# Mutations in a minibinder against aminoacrylate peracid reductase

A leucine sits near the end of a surface helix in bacterial aminoacrylate peracid reductase, flanked by alanines and followed closely by a loop that begins with glycine. This nonpolar patch, bordered by charged side chains, is the site approached by an 82-residue helical minibinder. All structures and binding outcomes described here are computed by a model, and none is measured.

Target sequence: MIKRIEVGERFSEVAIHNGVAYLAGQVPTDENADAYYQTEQVLAEIDKFLALAGTDKSKILMATVYLADMNDYAEMNRAWDKWVAPQNAPPRAAVQAQLANPKWKVEIVVTAAI

Starting binder sequence: SEFERLASALLRIWKAAYAGKPPSEEETAEAYALISALFRYARETGDVEQLRELYRELKKYSGGRKEEELMLMAFENFFEMQ

Predicted starting complex, target first:
Amino acid sequence: MIKRIEVGERFSEVAIHNGVAYLAGQVPTDENADAYYQTEQVLAEIDKFLALAGTDKSKILMATVYLADMNDYAEMNRAWDKWVAPQNAPPRAAVQAQLANPKWKVEIVVTAAI
Amino acid sequence: SEFERLASALLRIWKAAYAGKPPSEEETAEAYALISALFRYARETGDVEQLRELYRELKKYSGGRKEEELMLMAFENFFEMQ
């Protein structure tokens, strides 16, 4: 059975199956903020949906970071490095992608064990 | 203990909201991070009963706000998986 959390018309924020939580891609809440603060906002949203799934960032199985501009890589990492779970840094890919809103500098997709 | 520190920080946010001072966006994000840390602590120690006691205490200070309902649901989901 698939458990879903925060089901909207277009997508769910979380789907849970076989002990794994799949999060929707998280995007900044303040599209006018710089890359550092947009990343902090996205990571805070990830913390929220992991908690709603009954898990936490130390159990992330995979993280994919989409950056609109690779010149923001260092600023994204500055926020990431403050946030990452000590001794439990997840596997990560960081790649360039054009995002659905041109003001979004970052979007992050994670999966986590429960 | 670390549990008591984390639980006290979360309860402070909830009690302030119950007394009419709802959390800022930053305090809401902090609350979810605290919940995540509490879940981690309970898993590592095996002491889920302290977490159940905290859940019951949080319910006493719930004003019915959406974020409070979501946070209580996070606890319920955690317990269901134990």

The leucine is target Leu52. From binder helix 4, Leu70 and Ala74 rest against it, while Asn77 hydrogen-bonds to its backbone. From binder helix 2, Tyr32 lies against target Lys48 and Leu52, Phe39 covers target Ala51 and Gly54, and Arg40 and Arg43 pair with target Asp56. Every mutation is in the binder, and each variant is compared with the working design, the best one up to that point.

## p.Phe39Leu, p.Arg40Glu and p.Arg43Asp

The variant combining p.Phe39Leu, p.Arg40Glu and p.Arg43Asp ranks worse and is set aside. It has no reliable modelled placement, so only the old contacts offer clues. Both helix 2 arginines form salt bridges with target Asp56, and acidic replacements probably turn that attraction into repulsion. Leucine also offers less surface than phenylalanine to target Ala51 and Gly54.

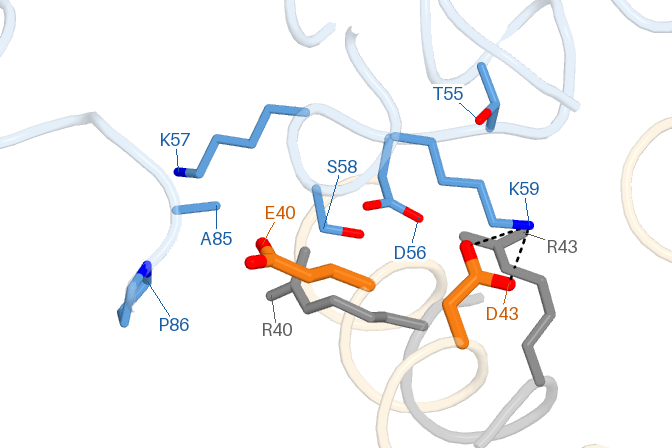
Close-up of p.Arg40Glu and p.Arg43Asp, with old side chains in gray, new ones in orange and target residues, including Asp56 and Lys59, in blue. Only one of the repeated predictions is pictured each time, with dashes for its possible hydrogen bonds; the text goes by what most predictions agree on, which may be fewer bonds.

## p.Arg40Ile, p.Ala74Ile and p.Glu80Arg

Together, p.Arg40Ile, p.Ala74Ile and p.Glu80Arg score below the starting design, which stays in place. The new binding geometry is uncertain. The mutations remove the side chains behind salt bridges from binder Arg40 to target Asp56 and from binder Glu80 to target Lys3. A branched isoleucine may also be too large where Ala74 meets target Ala51 and Leu52.

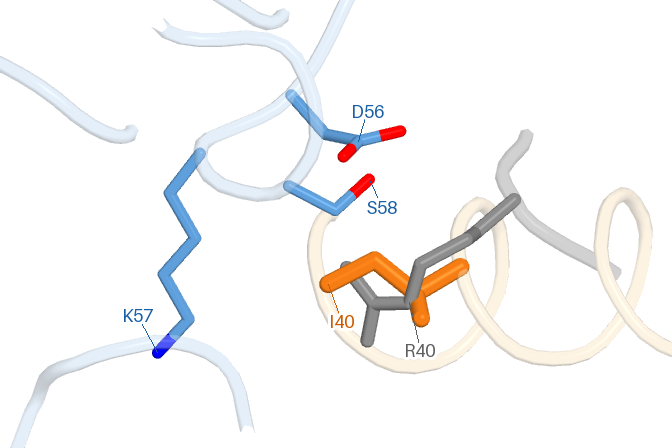
The p.Arg40Ile mutation beside target Asp56, Lys57 and Ser58.

## p.Arg40Ala and p.Met81Asn

With p.Arg40Ala and p.Met81Asn, predicted affinity increases greatly, and this variant becomes the working design. Near the end of helix 4, Asn81 retains methionine's contact with target Ile114 and adds hydrogen bonds to the backbone of target Ala53 and Gly54. An amide suits the end of a target helix, where backbone groups often lack partners.

Ala40 gives up the salt bridge and only grazes target Asp56, so that bridge is dispensable in this combination. The new hydrogen bonds are a plausible source of the gain, but neither mutation is tested alone.

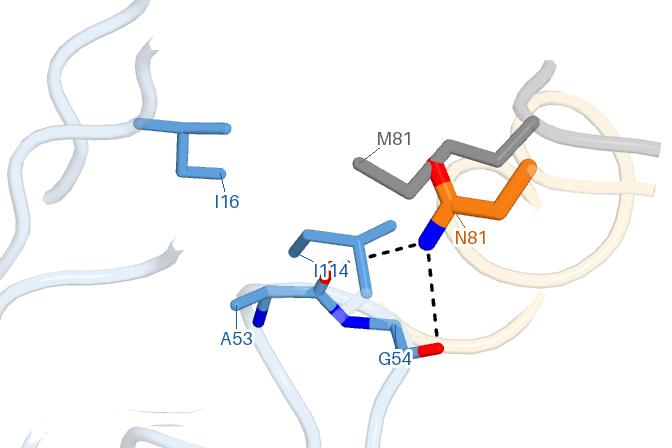
The p.Met81Asn mutation with target Ile16, Ala53, Gly54 and Ile114.

## p.Tyr32Glu, p.Ser36Lys and p.Lys66Asn

The set p.Tyr32Glu, p.Ser36Lys and p.Lys66Asn is predicted to be very harmful and is dropped. The model cannot place this variant with confidence. Glutamate removes the aromatic ring lying against target Lys48 and Leu52, while lysine may crowd the spot where Ser36 brushes target Asp56 and Lys57. Binder Lys66 has only a glancing contact with target Glu6 to lose. The separate effects remain unknown.

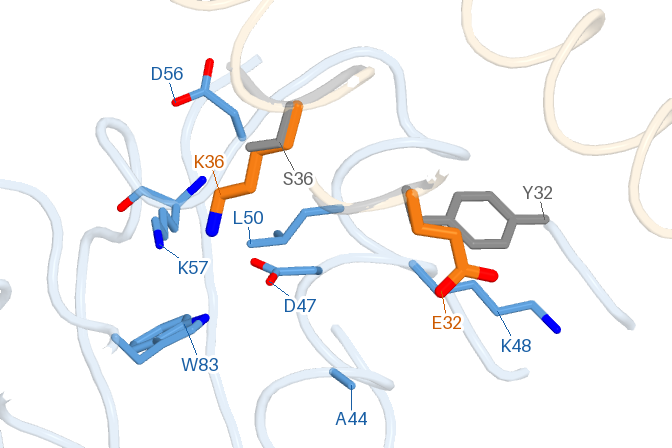
The p.Tyr32Glu and p.Ser36Lys mutations, laid onto the earlier design's pose, near target Asp47, Lys48, Asp56 and Lys57.

## p.Tyr32Trp, p.Ala40Arg and p.Asn77Val

Predicted affinity decreases with p.Tyr32Trp, p.Ala40Arg and p.Asn77Val, and none is retained. Trp32 keeps the contacts with target Lys48 and Leu52 and also reaches Ala51, but the restored Arg40 finds no stable partner. Val77 cannot reproduce asparagine's hydrogen bonds to target Lys3 and the Leu52 backbone. Binder Phe39 and Phe78 also lose their packing against target Gly54, as does Arg43 against target Lys59, suggesting that the binder shifts away from the loop.

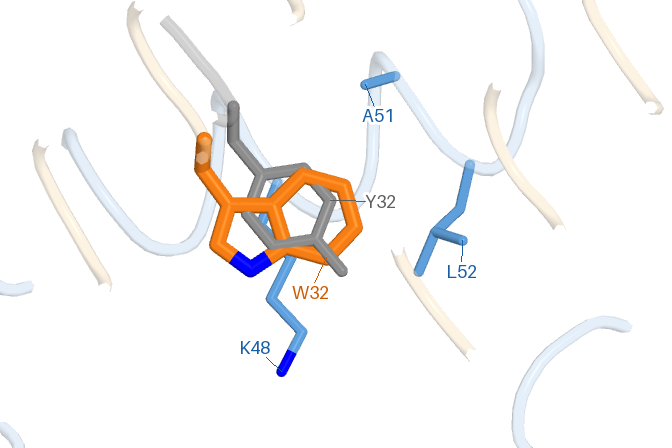
The p.Tyr32Trp mutation against target Lys48, Ala51 and Leu52.

## p.Leu70Gln

On its own, p.Leu70Gln ranks far worse, so leucine stays. Gln70 still touches target Leu52 and gains a hydrogen bond to target Glu6, while binder Phe39 picks up target Asp56. However, the salt bridge from binder Glu67 to target Lys48 disappears, along with the contact between binder Met73 and target Leu52. A polar amide is probably a poor neighbor for the target's leucine, and an added hydrogen bond need not repay disturbed nonpolar packing.

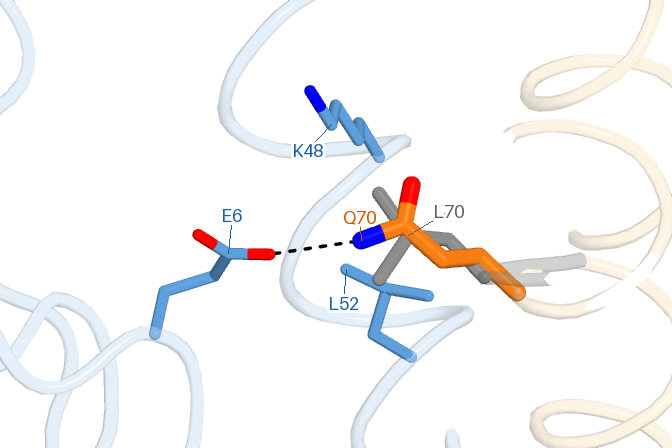
The p.Leu70Gln mutation among target Glu6, Lys48 and Leu52.

## p.Trp14Phe, p.Glu25Arg and p.Glu80Ala

A variant carrying p.Trp14Phe, p.Glu25Arg and p.Glu80Ala scores above the working design and replaces it. Position 14, in helix 1, has no lasting target contact before or after. In helix 2, Arg25 now lightly touches target Thr29, and neighboring binder Glu26 gains a hydrogen bond to target Tyr37. Ala80 surrenders the salt bridge with target Lys3. Extending the interface along helix 2 may outweigh that loss, though no single mutation can be credited.

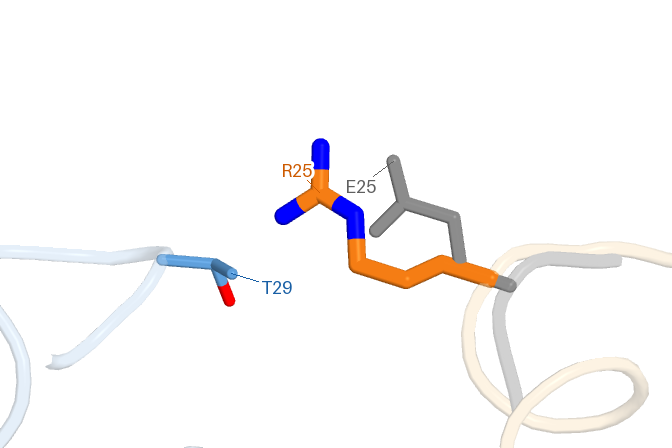
The p.Glu25Arg mutation near target Thr29.

## p.Ser36Gly

The single mutation p.Ser36Gly is predicted to be very helpful and is carried forward. Serine skims target Asp47, Asp56 and Lys57, whereas glycine skims only Asp56, so no new contact explains the gain. Glycine usually costs helix stability, but here removing the side chain may let helix 2 settle closer to the target or avoid burying an unpaired hydroxyl.

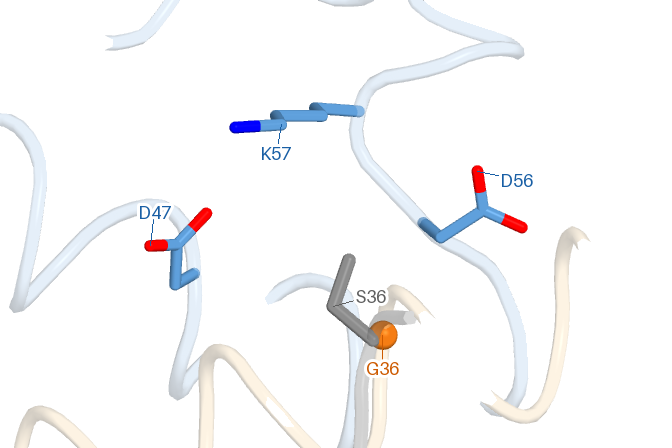
The p.Ser36Gly mutation with target Asp47, Asp56 and Lys57.

## p.Phe78His

With p.Phe78His, the ranking is about the same, and the working design keeps phenylalanine. Histidine preserves the packing from helix 4 against target Gly54 and adds a hydrogen bond to its backbone. Elsewhere, binder Ile35 gains contact with target Ala51 as Phe39 loses it, and binder Arg43 hydrogen-bonds to target Ser58. Either flat ring seems able to cover the glycine, with no net benefit from the polar additions.

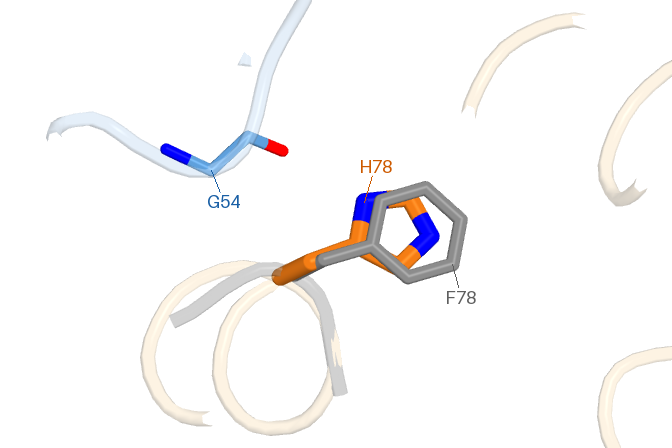
The p.Phe78His mutation beside target Gly54.

## p.Ala29Val and p.Phe39Trp

The pair p.Ala29Val and p.Phe39Trp scores far below the working design and is discarded. Val29 makes fuller contact with target Ala44. Trp39 stays against target Gly54 and Thr55 but trades packing against Ala51 for a hydrogen bond to its backbone.

Binder Tyr32 and Ile35 gain contacts with target Leu52 and Ala51, respectively, while binder Glu26 loses target Tyr37 and binder Ala74 loses target Ala51. The added bulk on helix 2 may force a less favorable seating of the whole binder.

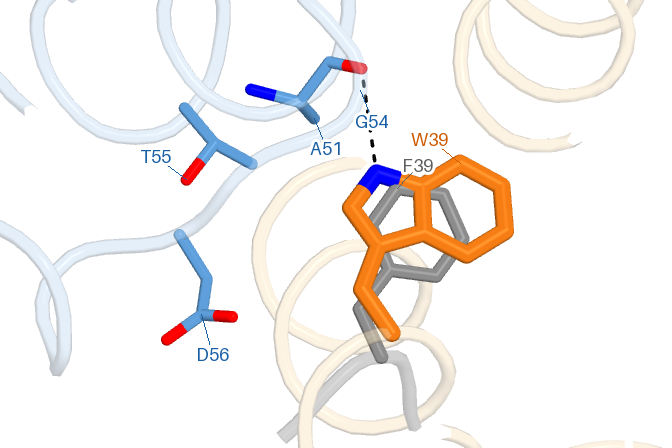
The p.Phe39Trp mutation with target Ala51, Gly54, Thr55 and Asp56.

## p.Tyr32His

Introducing p.Tyr32His decreases predicted affinity, so tyrosine remains. In the working design, Tyr32 now lies against target Asp47 and Lys48. Histidine keeps both partners, but binder Ala74 loses contact with target Leu52. The smaller, more polar ring may support the interface less well, although the local contacts do not reveal why.

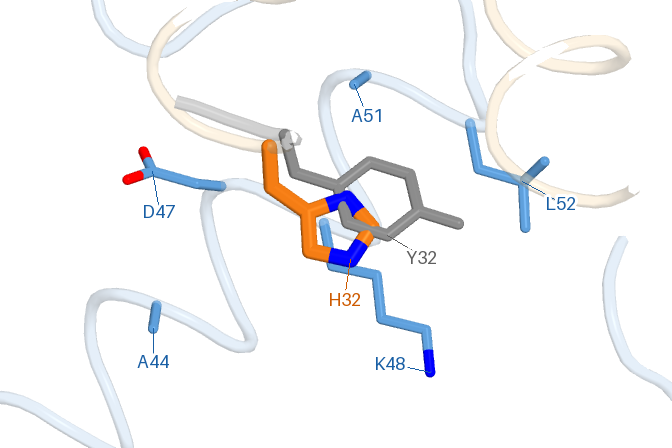
The p.Tyr32His mutation alongside target Ala44, Asp47, Lys48, Ala51 and Leu52.

## p.Arg43Glu and p.Ala74Met

Combined, p.Arg43Glu and p.Ala74Met rank far worse and are not adopted. No dependable arrangement of the complex emerges. Arg43 pairs with target Asp56 while lying against the like-charged Lys59. Glutamate might suit that lysine, but it would face repulsion from the aspartate. Methionine, meanwhile, may overfill the space between helix 4 and target Ala51 and Leu52. Either mutation could account for the decline.

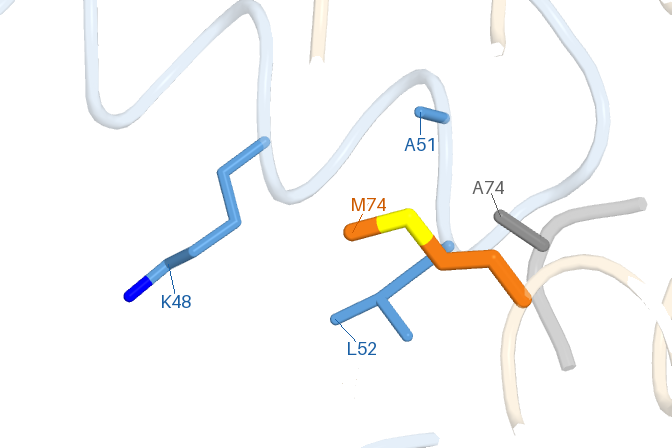
The p.Ala74Met mutation near target Lys48, Ala51 and Leu52.

## p.Thr28Ile and p.Ser62Ala

The mutations p.Thr28Ile and p.Ser62Ala are predicted to be harmless, but offer no clear gain and are not kept. Position 28 lies in helix 2 and position 62 in a binder loop. Neither engages the target consistently in either form, which fits the neutral result.

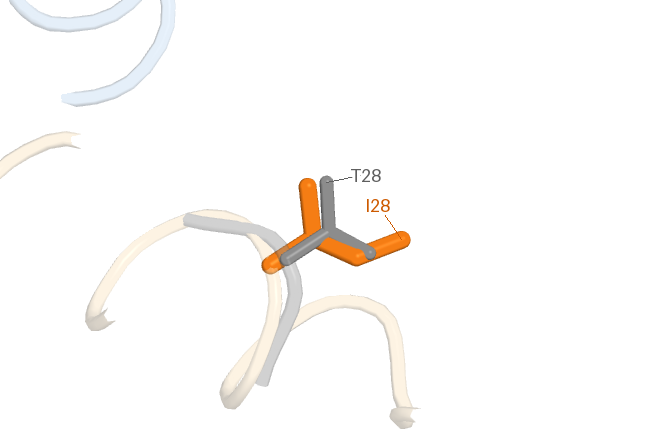
The p.Thr28Ile mutation, with no target residue close enough to draw.

## p.Glu67Asp

After p.Glu67Asp, predicted affinity is essentially unchanged, and glutamate is retained. The shorter aspartate still forms the salt bridge from helix 4 to target Lys48, and binder Lys66 gains one with target Glu6. This position appears to tolerate either length of acidic side chain, perhaps because the target lysine is flexible.

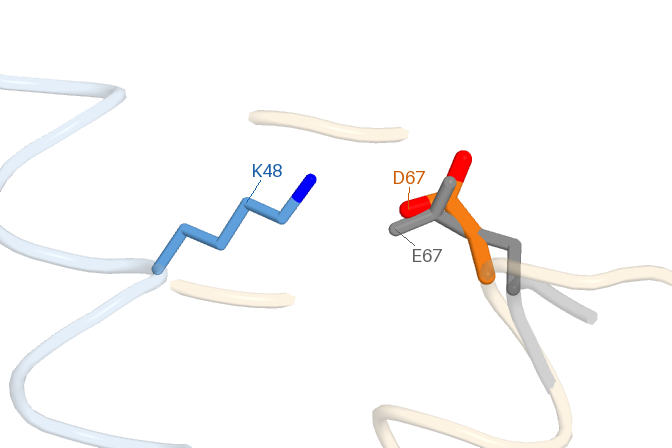
The p.Glu67Asp mutation beside target Lys48.

## p.Ala74Met and p.Phe78Ser

The variant with p.Ala74Met and p.Phe78Ser scores far below the working design and is rejected. Its placement is unresolved. Serine removes the ring covering target Gly54, and methionine again puts bulk where alanine fits against target Ala51 and Leu52. Every variant that enlarges position 74 fares poorly, suggesting limited room, although each also carries other mutations.

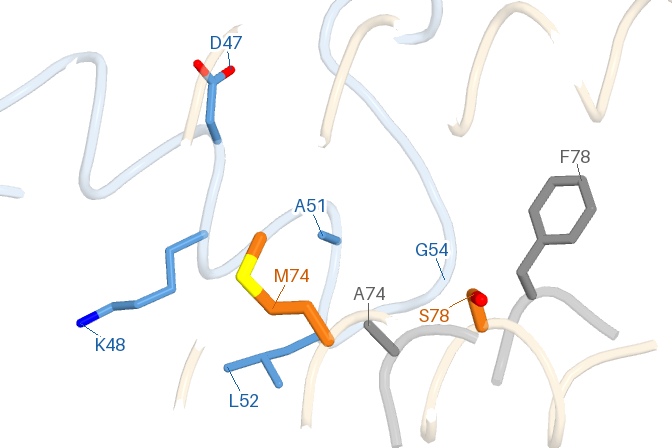
The p.Ala74Met and p.Phe78Ser mutations with target residues including Ala51, Leu52 and Gly54.

## p.Phe75Ile

The p.Phe75Ile variant ranks about level with the working design and is not taken forward. Although it adjoins Ala74 in helix 4, position 75 makes no persistent target contact with either side chain. Exchanging one hydrophobic residue for another here probably leaves the binding face intact.

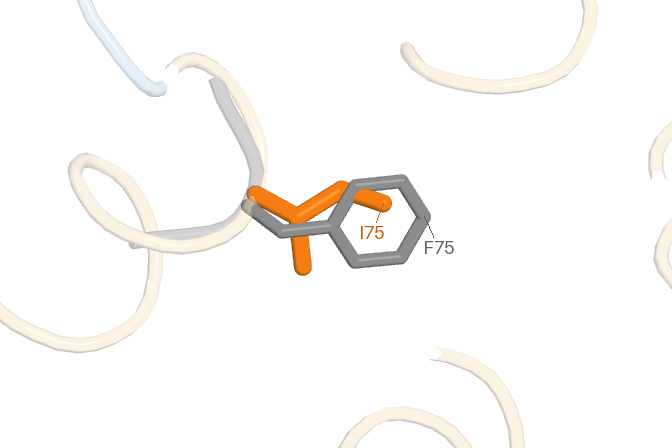
The p.Phe75Ile mutation, with no target residue near enough to show.

## The final design

The best design overall is the one reached with p.Ser36Gly, which also carries p.Trp14Phe, p.Glu25Arg, p.Arg40Ala, p.Glu80Ala and p.Met81Asn. It ranks far better than the starting binder, and its interface is predicted with confidence.

Final binder sequence: SEFERLASALLRIFKAAYAGKPPSREETAEAYALIGALFAYARETGDVEQLRELYRELKKYSGGRKEEELMLMAFENFFANQ

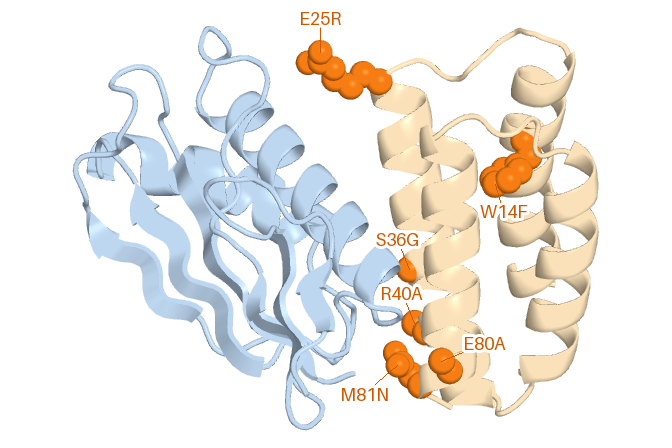
The whole final complex, with the target in pale blue, the binder in pale orange and side chains that differ from the start as orange spheres.

## What this target wants from a binder

The predictions favor nonpolar cover for target Leu52, supplied by binder Leu70, Met73 and a small Ala74. Flat rings surround this center: Tyr32 against target Asp47 and Lys48, Phe39 across target Ala51, Gly54 and Thr55, and phenylalanine or histidine at position 78 over target Gly54. At binder position 36, glycine is strongly preferred to serine.

Around the edge, the favored design uses amides to meet the target backbone, with Asn77 bonding to target Leu52 and Asn81 to target Ala53 and Gly54. Asn77 also reaches target Lys3. Binder Arg43 complements target Asp56, an acid at position 67 complements target Lys48, and binder Arg25 and Glu26 hydrogen-bond to target Thr29 and Tyr37, respectively.

Single mutations argue against glutamine at binder position 70 and histidine at 32. Combined mutations caution, less conclusively, against bulk at 36 or 74, acids at 32 or 43, replacing Phe39 or Asn77, and losing the ring at 78. The predictions favor added hydrogen bonds only where the close packing around them survives.